Nanobody recognition of a STAS domain-containing protein from Mycobacteriaceae

Target sequence: MTITPLHGHSRPHARATHSDRLSVSTRSWGPRSARHICIAVRGEVDTVNAKDFAVAVCEAADGHAVVEVDLQALGFLAVDGIAALHAINAQLLRHDVAWSVTPSRAVSRLLTLCDPEGVIPRADAPAEPSAAEPA

Starting nanobody sequence: QVQLVESGGGLVQAGGSLRLSCAASGSYDRILLSGWYRQAPGKQRELVAAIGARGTLIYADSVKGRFTISRDNAKNTVYLQMNSLKPGDTAVYYCNLMVREGGYVRDYWGQGTQVTVSS

In silico complex, binder last:
Amino acid sequence: MTITPLHGHSRPHARATHSDRLSVSTRSWGPRSARHICIAVRGEVDTVNAKDFAVAVCEAADGHAVVEVDLQALGFLAVDGIAALHAINAQLLRHDVAWSVTPSRAVSRLLTLCDPEGVIPRADAPAEPSAAEPA
Amino acid sequence: QVQLVESGGGLVQAGGSLRLSCAASGSYDRILLSGWYRQAPGKQRELVAAIGARGTLIYADSVKGRFTISRDNAKNTVYLQMNSLKPGDTAVYYCNLMVREGGYVRDYWGQGTQVTVSS
């Protein structure tokens, strides 16, 4: 995955090794979404690509008010990835963005150990009304 | 746990005004986003207006210039002033509060208040 295309260039896949172990995809929530985005991250975050991970998430989040970061398909997150999550948090708070992380089981364990104060906001199960009927 | 109570809906003629209120009660660490969504029959719920923790204002394009969101932190109440109402604004309006509770983000929703704009 590349964060931002270089000026005037296509980014060939062959130039990146550790960065290519990380893929980011996005989707807006259906027709109900206004300034909402889900950023799904797949692959691995290690010491080499932790900054790229943070930049990719922040760039994808730009212009959105509600951001869900889905890490359920992230197979590995090094401790430097926790630092990257804190950097993402600081950036998103600076821009008044409401965000949360949906961790995999492995990421959840790492957050419990490395973020015991719960600074990185975890998603709870969404509790939206289903249809137009009130609860 | 947080409870939201909306009020201020009703029937109004096109061109008229209404003010919606959403009073929050309960406990949470802090508010991340307060807002109003609406849902018309047969349509998906959509964001109308929101205000962030730091005061950032968000409006759907269809309501810009006509609706104003505001918040009274002392009363834990969010308001939506709706001016120049059109029949297309007819919907059930839902208050939404996104909060931090410990290490988690939670959404709370009101019961909904009907707004009907007659031509």
């Amino acid at each position: 995955m590349t964060i931002t295309p270089l000026h005037g260039h296509s980014r060939p896949h062959a130039r990146a090794t550790h960065s290519d172990r990380l893929s980011v995809s996005t989707r807006s929530w259906g027709p109900r979404s206004a300034r909402h985005i889900c950023i799904a991250v797949r692959g691995e975050v290690d010491t080499v690509n932790a900054k790229d991970f943070a930049v990719a998430v922040c760039e994808a989040a730009d212009g959105h008010a509600v951001v869900e970061v889905d890490l359920q398909a992230l197979g590995f997150l090094a401790v430097d990835g926790i630092a990257a999550l804190h950097a993402i948090n600081a950036q998103l708070l600076r821009h008044d963005v409401a965000w949360s992380v949906t961790p995999s089981r492995a990421v959840s364990r790492l957050l419990t150990l490395c973020d015991p104060e719960g600074v990185i906001p975890r998603a709870d199960a969404p509790a939206e009304p289903s249809a137009a009927e009130p609860a | 746990q947080v409870q939201l109570v909306e009020s201020g809906g009703g029937l109004v003629q096109a061109g008229g005004s209404l003010r919606l209120s959403c009073a929050a009660s309960g406990s949470y660490d802090r508010i991340l986003l307060s807002g109003w969504y609406r849902q018309a029959p047969g349509k998906q719920r959509e964001l109308v207006a929101a205000i962030g923790a730091r005061g950032t204002l968000i409006y759907a394009d269809s309501v810009k210039g006509r609706f104003t969101i505001s918040r009274d932190n002392a009363k834990n109440t969010v308001y939506l002033q709706m001016n120049s109402l059109k029949p297309g604004d007819t919907a059930v309006y839902y208050c939404n509060l996104m909060v931090r509770e410990g290490g988690y983000v939670r959404d709370y929703w009101g019961q909904g208040t009907q707004v009907t704009v007659s031509s």

The site on this STAS domain-containing protein comprised strands and their neighbouring loops. At the start, the binder's CDR2 gathered around target loop residue D96, while its CDR3 crossed target strand residues V66, A98 and S100 and followed the loop from G118 to D124. Binder framework residues Y37 and L47 met target H36 and A34, respectively.

All structures and binding effects described here came from computational prediction, not from experiment. Residues are numbered sequentially along each chain, without an antibody numbering scheme. Each trial edited the best binder so far, called the parent.

Trial 1. G52L+M98F+E101S changed a CDR2 glycine that grazed target D96, a CDR3 methionine lying against target V66 and A98, and a glutamate with no steady partner. With these edits in place, the binder was predicted to bind far worse. L52 rested against target D96, but F98 kept only target A98, the pose shifted, and backbone hydrogen bonds from binder G55 and V105 to target D96 and D124 were lost. The rigid phenyl ring may have displaced the binder, though no edit was isolated.

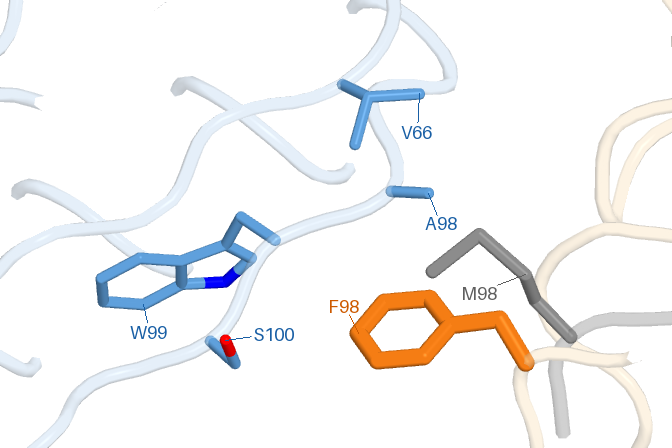
M98F near target V66, A98, W99 and S100, with the old side chain gray, the new one orange and target residues blue. Only one of the repeated predictions is pictured each time, with dashes for its possible hydrogen bonds; the text follows the consensus of the predictions, so the two can differ.

Trial 2. L32M+Y104V+R106K replaced a CDR1 leucine that brushed target A98, a CDR3 tyrosine lying against target R122, and an arginine salt-bridged to target D124. Once these edits were introduced, the modelled binding became weaker. M32 reached target A98, and V104 and K106 both touched target D124, but the salt bridge disappeared, as did binder M98's contacts with the strands. Lysine kept the charge, so arginine's reach and hydrogen-bonding geometry may have been part of what was missed.

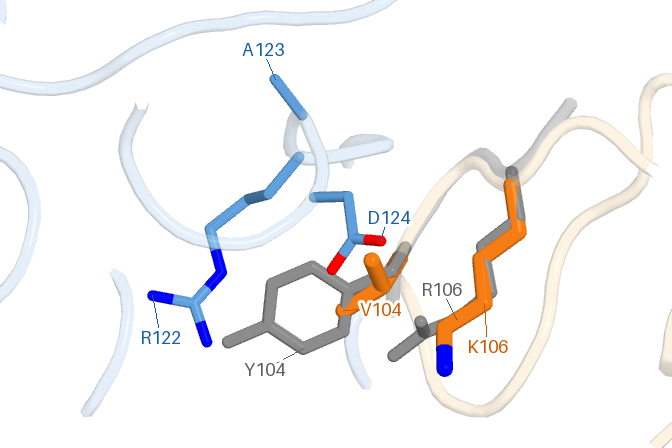
Y104V+R106K beside target R122, A123 and D124.

Trial 3. A53L+D107H altered a CDR2 alanine whose backbone bonded to target D96 and a CDR3 aspartate without a steady contact. The computed verdict was roughly neutral, and the parent was retained. L53 kept the hydrogen bond, which did not involve its side chain. Elsewhere, binder L33, A60 and D61 gained contacts with target A98, P31 and S33, respectively, while binder M98 left target V66. The broader footprint brought no evident advantage.

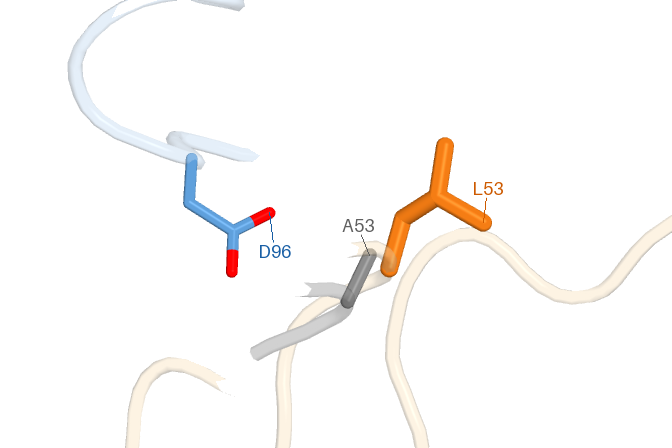
A53L beside target D96.

Trial 4. L32V+Y104D shortened the leucine bordering target A98 and put an acid in place of the tyrosine against target R122. The prediction was a severe impairment. The variant could not be placed reliably on the target. An opposite charge near the arginine may have been a poor substitute for a broad aromatic face, although L32V could also have been responsible.

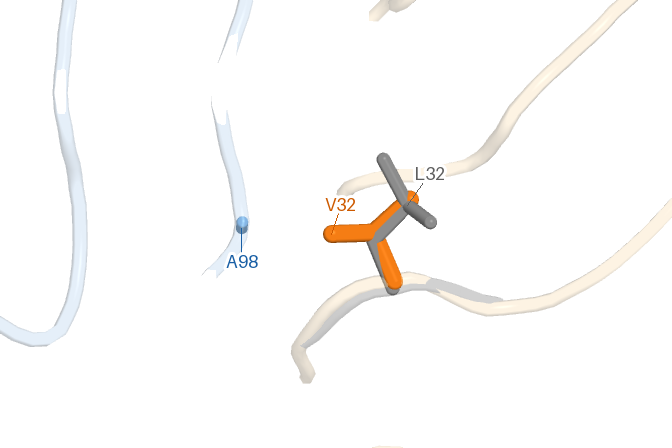
L32V near target A98, with the variant superimposed on the parent's pose.

Trial 5. G102S added a small polar side chain to a CDR3 glycine that only skimmed target G118. Put simply, the binder was expected to stick far less tightly. No dependable binding arrangement emerged. With so little direct contact at stake, the loop probably needed a backbone conformation that glycine adopts more easily than serine.

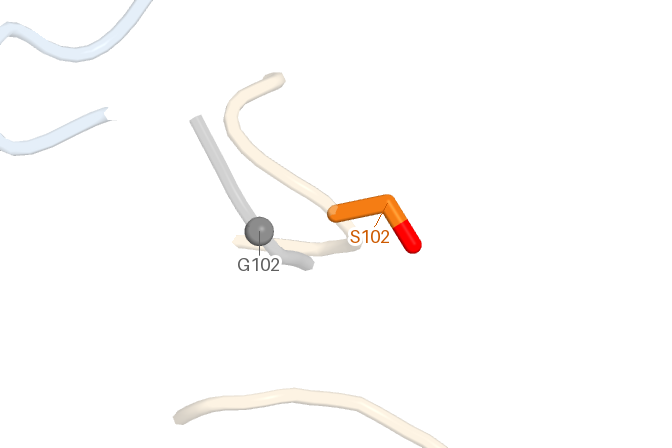
G102S, with no target residue close enough to be drawn.

Trial 6. R54L+M98F+G103P changed the CDR2 arginine that lay against target D96 and bonded to it through the backbone, the methionine over target V66 and A98, and a CDR3 glycine paired with the backbone of target R122. With these edits in place, predicted binding was far worse. The binder's position became uncertain. M98F had also featured in trial 1, which made it a suspect without establishing its role.

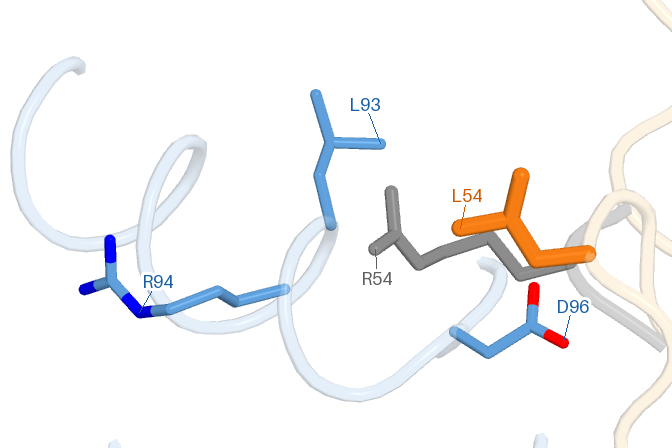
R54L near target L93, R94 and D96, with the variant superimposed on the parent's pose.

Trial 7. G52I placed a branched hydrophobic side chain where glycine had grazed target D96. Once it was introduced, the nanobody became a much weaker binder in the prediction. No trustworthy complex was obtained. Isoleucine branches immediately beside the backbone and may have crowded CDR2 where it approached the target.

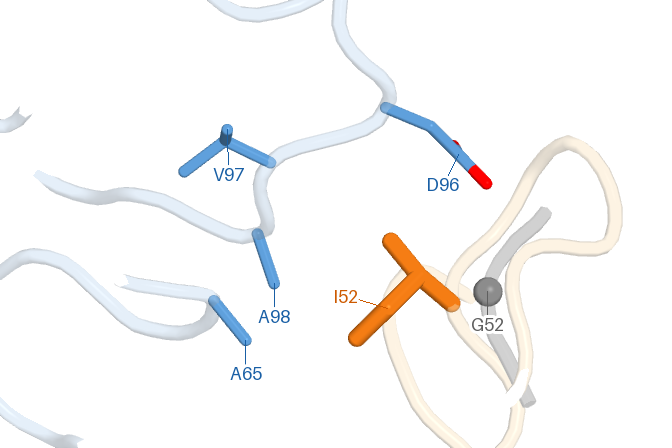
G52I among target A65, D96, V97 and A98.

Trial 8. R100E reversed the charge of a CDR3 arginine that hydrogen-bonded to the backbone of target G118 and V119 and leaned on P121. The change was computed to be strongly destabilizing for binding. It left no well-defined pose. Glutamate cannot donate hydrogen bonds to backbone carbonyls as arginine does, so the edit probably removed an anchor on this loop.

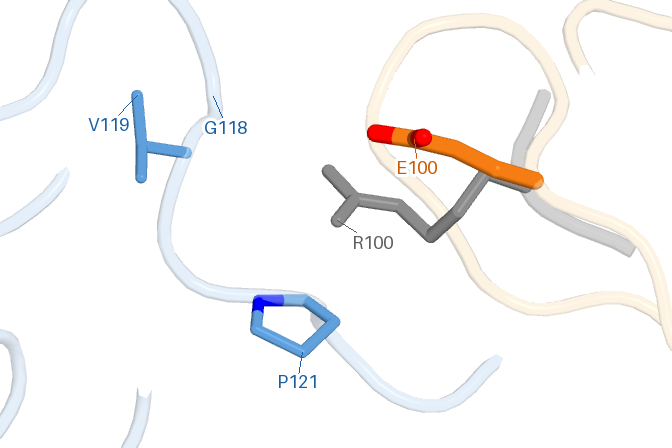
R100E near target G118, V119 and P121, with the variant superimposed on the parent's pose.

Trial 9. G52N gave the glycine at the edge of target D96 a polar amide. The predicted verdict was a large impairment. The binder found no convincing placement. Although asparagine can hydrogen-bond to aspartate, any such bond may not have repaid the cost of stripping water from the amide in a confined space.

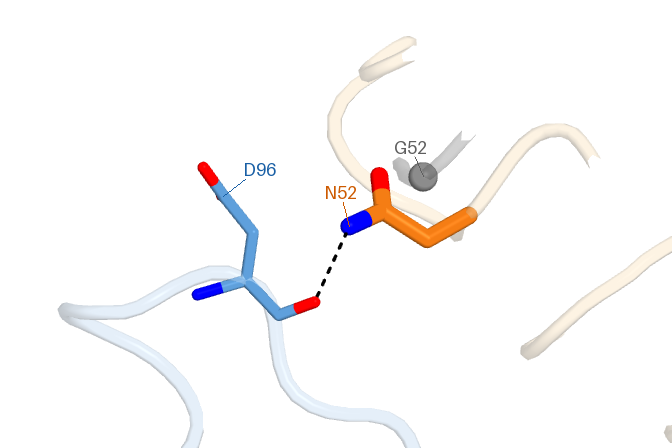
G52N beside target D96.

Trial 10. G52L+D107H changed that same glycine next to target D96, together with the CDR3 aspartate that lacked a steady partner. Put simply, the binder was predicted to stick far more tightly, and it became the parent. L52 lay against target D96, while H107 made no lasting contact. Binder L33, A60 and D61 gained the contacts seen in trial 3, whereas binder M98 lost target V66 and binder R100 lost its bond to target V119. Trial 3 had also carried D107H without benefit, which suggested that leucine's fit at position 52 mattered. G52L was never tried alone, however, and had fared badly with different companions in trial 1.

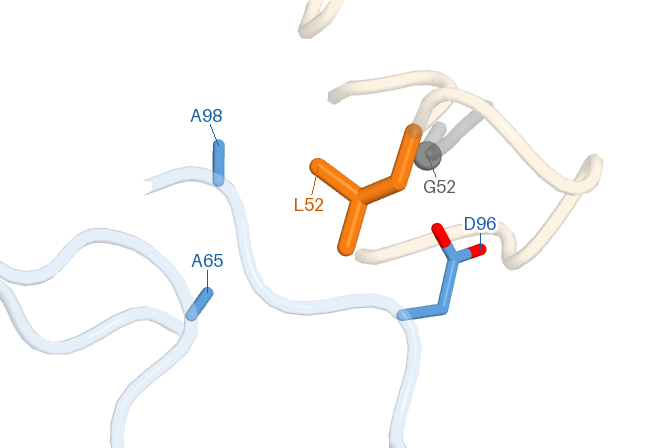
G52L among target A65, D96 and A98.

Trial 11. R54Y+R100L+G103E replaced the arginine now bonded to target L93 and D96, the arginine holding target G118 and P121, and the glycine paired with target R122. With these edits in place, the binder was expected to bind far worse. Y54 lay against target L93 and D96, and E103 formed a salt bridge with target R122. However, the hydrogen bonds to target L93 and G118 vanished, L100 scarcely reached target P121, and contacts with target D124 thinned. The new charge pair apparently could not offset these losses.

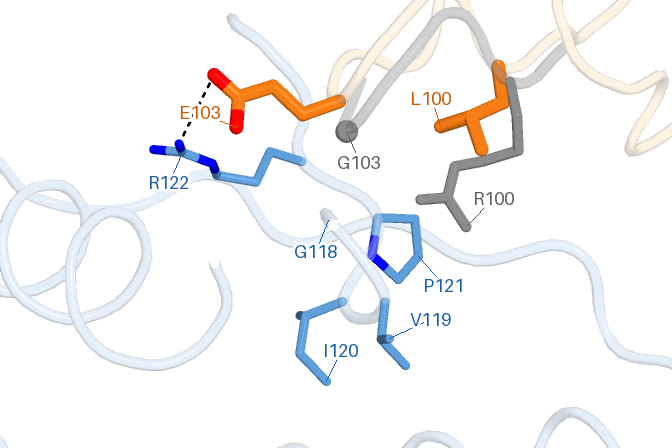
R100L+G103E along the target loop from G118 to R122.

Trial 12. V105A trimmed a CDR3 valine that sat against target S100 and P121 and paired with the backbone of target R122 and D124. Once it was introduced, the modelled binding became tighter, and the edit was carried forward. A105 kept only the backbone bond to target R122, but binder R100 regained its bond to target V119. The smaller side chain may have let CDR3 settle more favorably along the loop, despite touching less of it directly.

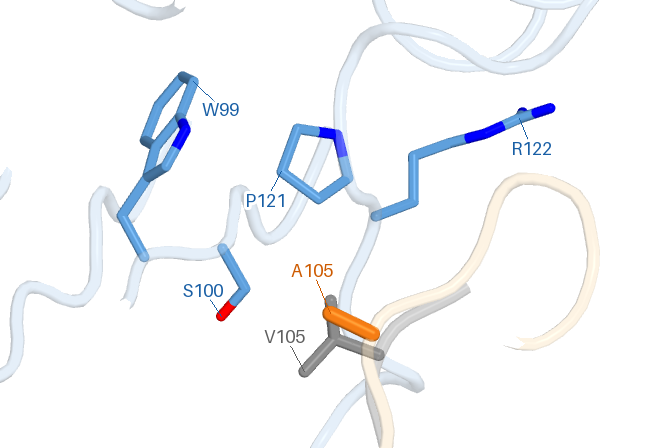
V105A near target W99, S100, P121 and R122.

Trial 13. L52F+Y104W enlarged the leucine against target D96 and the tyrosine against target R122. The pair was computed to be strongly destabilizing for binding. No reliable complex remained to inspect. Either larger ring might have exceeded the available space, and their effects could not be separated.

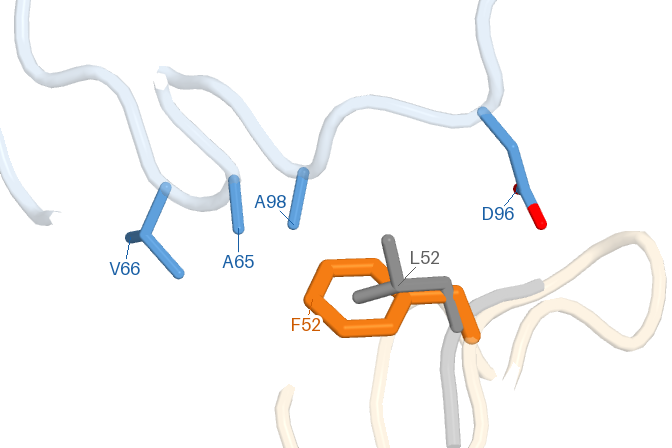
L52F among target A65, V66, D96 and A98.

Trial 14. R100D put a short acid in place of the arginine that bonded to target G118 and V119 and touched P121. The prediction was a severe impairment. As with glutamate in trial 8, the binder's placement was unresolved, supporting the inference that this stretch of target backbone favored a long, positively charged hydrogen-bond donor.

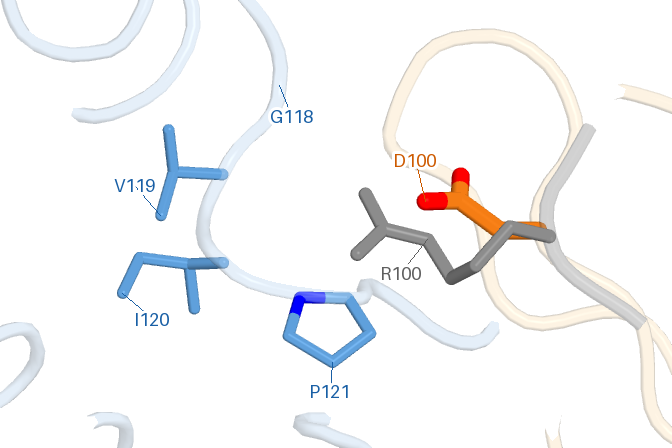
R100D near target G118, V119, I120 and P121.

Trial 15. A53Y introduced an aromatic ring at the alanine whose backbone bonded to target D96. Put simply, the binder was predicted to stick much less tightly. Y53 preserved that bond, and the contacts did not explain the decline. Leucine had been tolerated here in trial 3, albeit in a different background.

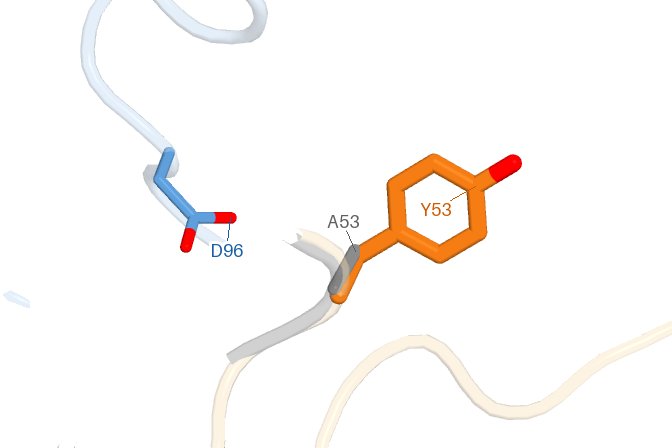
A53Y beside target D96.

Trial 16. I58V+Y59N+G103P changed a CDR2 isoleucine against target A34 and A65, the adjacent tyrosine whose backbone bonded to target S33, and the glycine paired with target R122. With these edits in place, the binder was predicted to bind better, and all were kept. Each new residue preserved its predecessor's contacts, so these offered no explanation. Proline may have stiffened CDR3 in its bound shape, although no edit could be credited separately. Its presence here suggested that it was not, by itself, the cause of the decline in trial 6.

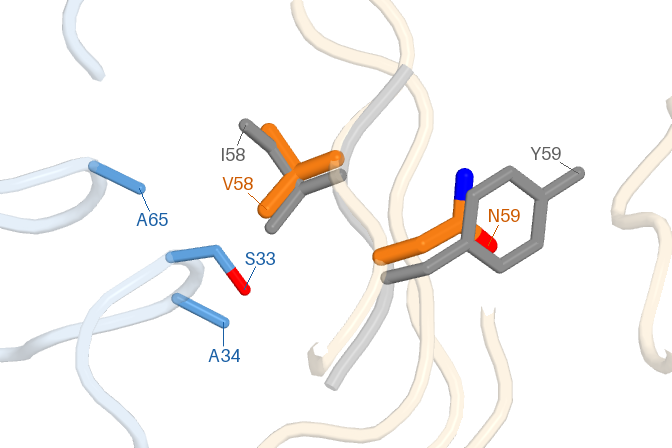
I58V+Y59N near target S33, A34 and A65.

The best design overall came from trial 16 and carried G52L+I58V+Y59N+G103P+V105A+D107H. It was predicted to bind far better than the starting nanobody, with a confidently modelled interface.

Final sequence: QVQLVESGGGLVQAGGSLRLSCAASGSYDRILLSGWYRQAPGKQRELVAAILARGTLVNADSVKGRFTISRDNAKNTVYLQMNSLKPGDTAVYYCNLMVREGPYARHYWGQGTQVTVSS

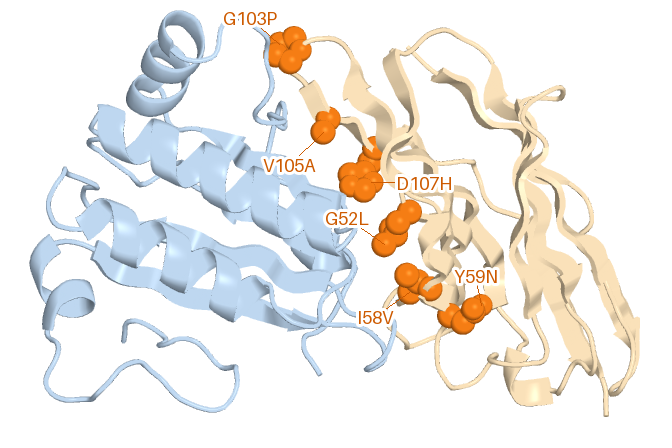
The whole final complex, with the target pale blue, the binder pale orange and side chains that differ from the start shown as orange spheres.

The predictions favored a binder that held target D96 with CDR2 and the target G118 to D124 loop with CDR3. Around D96, this meant leucine at binder position 52, adopted together with H107, and hydrogen bonds from binder A53, R54 and T56. Along the loop, it meant arginine at binder position 100 for the target backbone, tyrosine at 104 against target R122, and arginine at 106 for target D124. Glycine at binder position 102 and a small alanine at 105 were preferred, and proline was accommodated at 103. Hydrophobic binder L33 and M98 covered target A98, while the framework met target P31, S33, A34 and H36.

In the binder, the predictions argued against acids at 100, isoleucine or asparagine at 52, tyrosine at 53 and serine at 102. Phenylalanine at 52 or 98 and replacements of L32, R54, Y104 or R106 were also disfavored, though only in combined edits. Overall, side chains that fitted while preserving the hold on the target's loops appeared to matter more than additional contacts.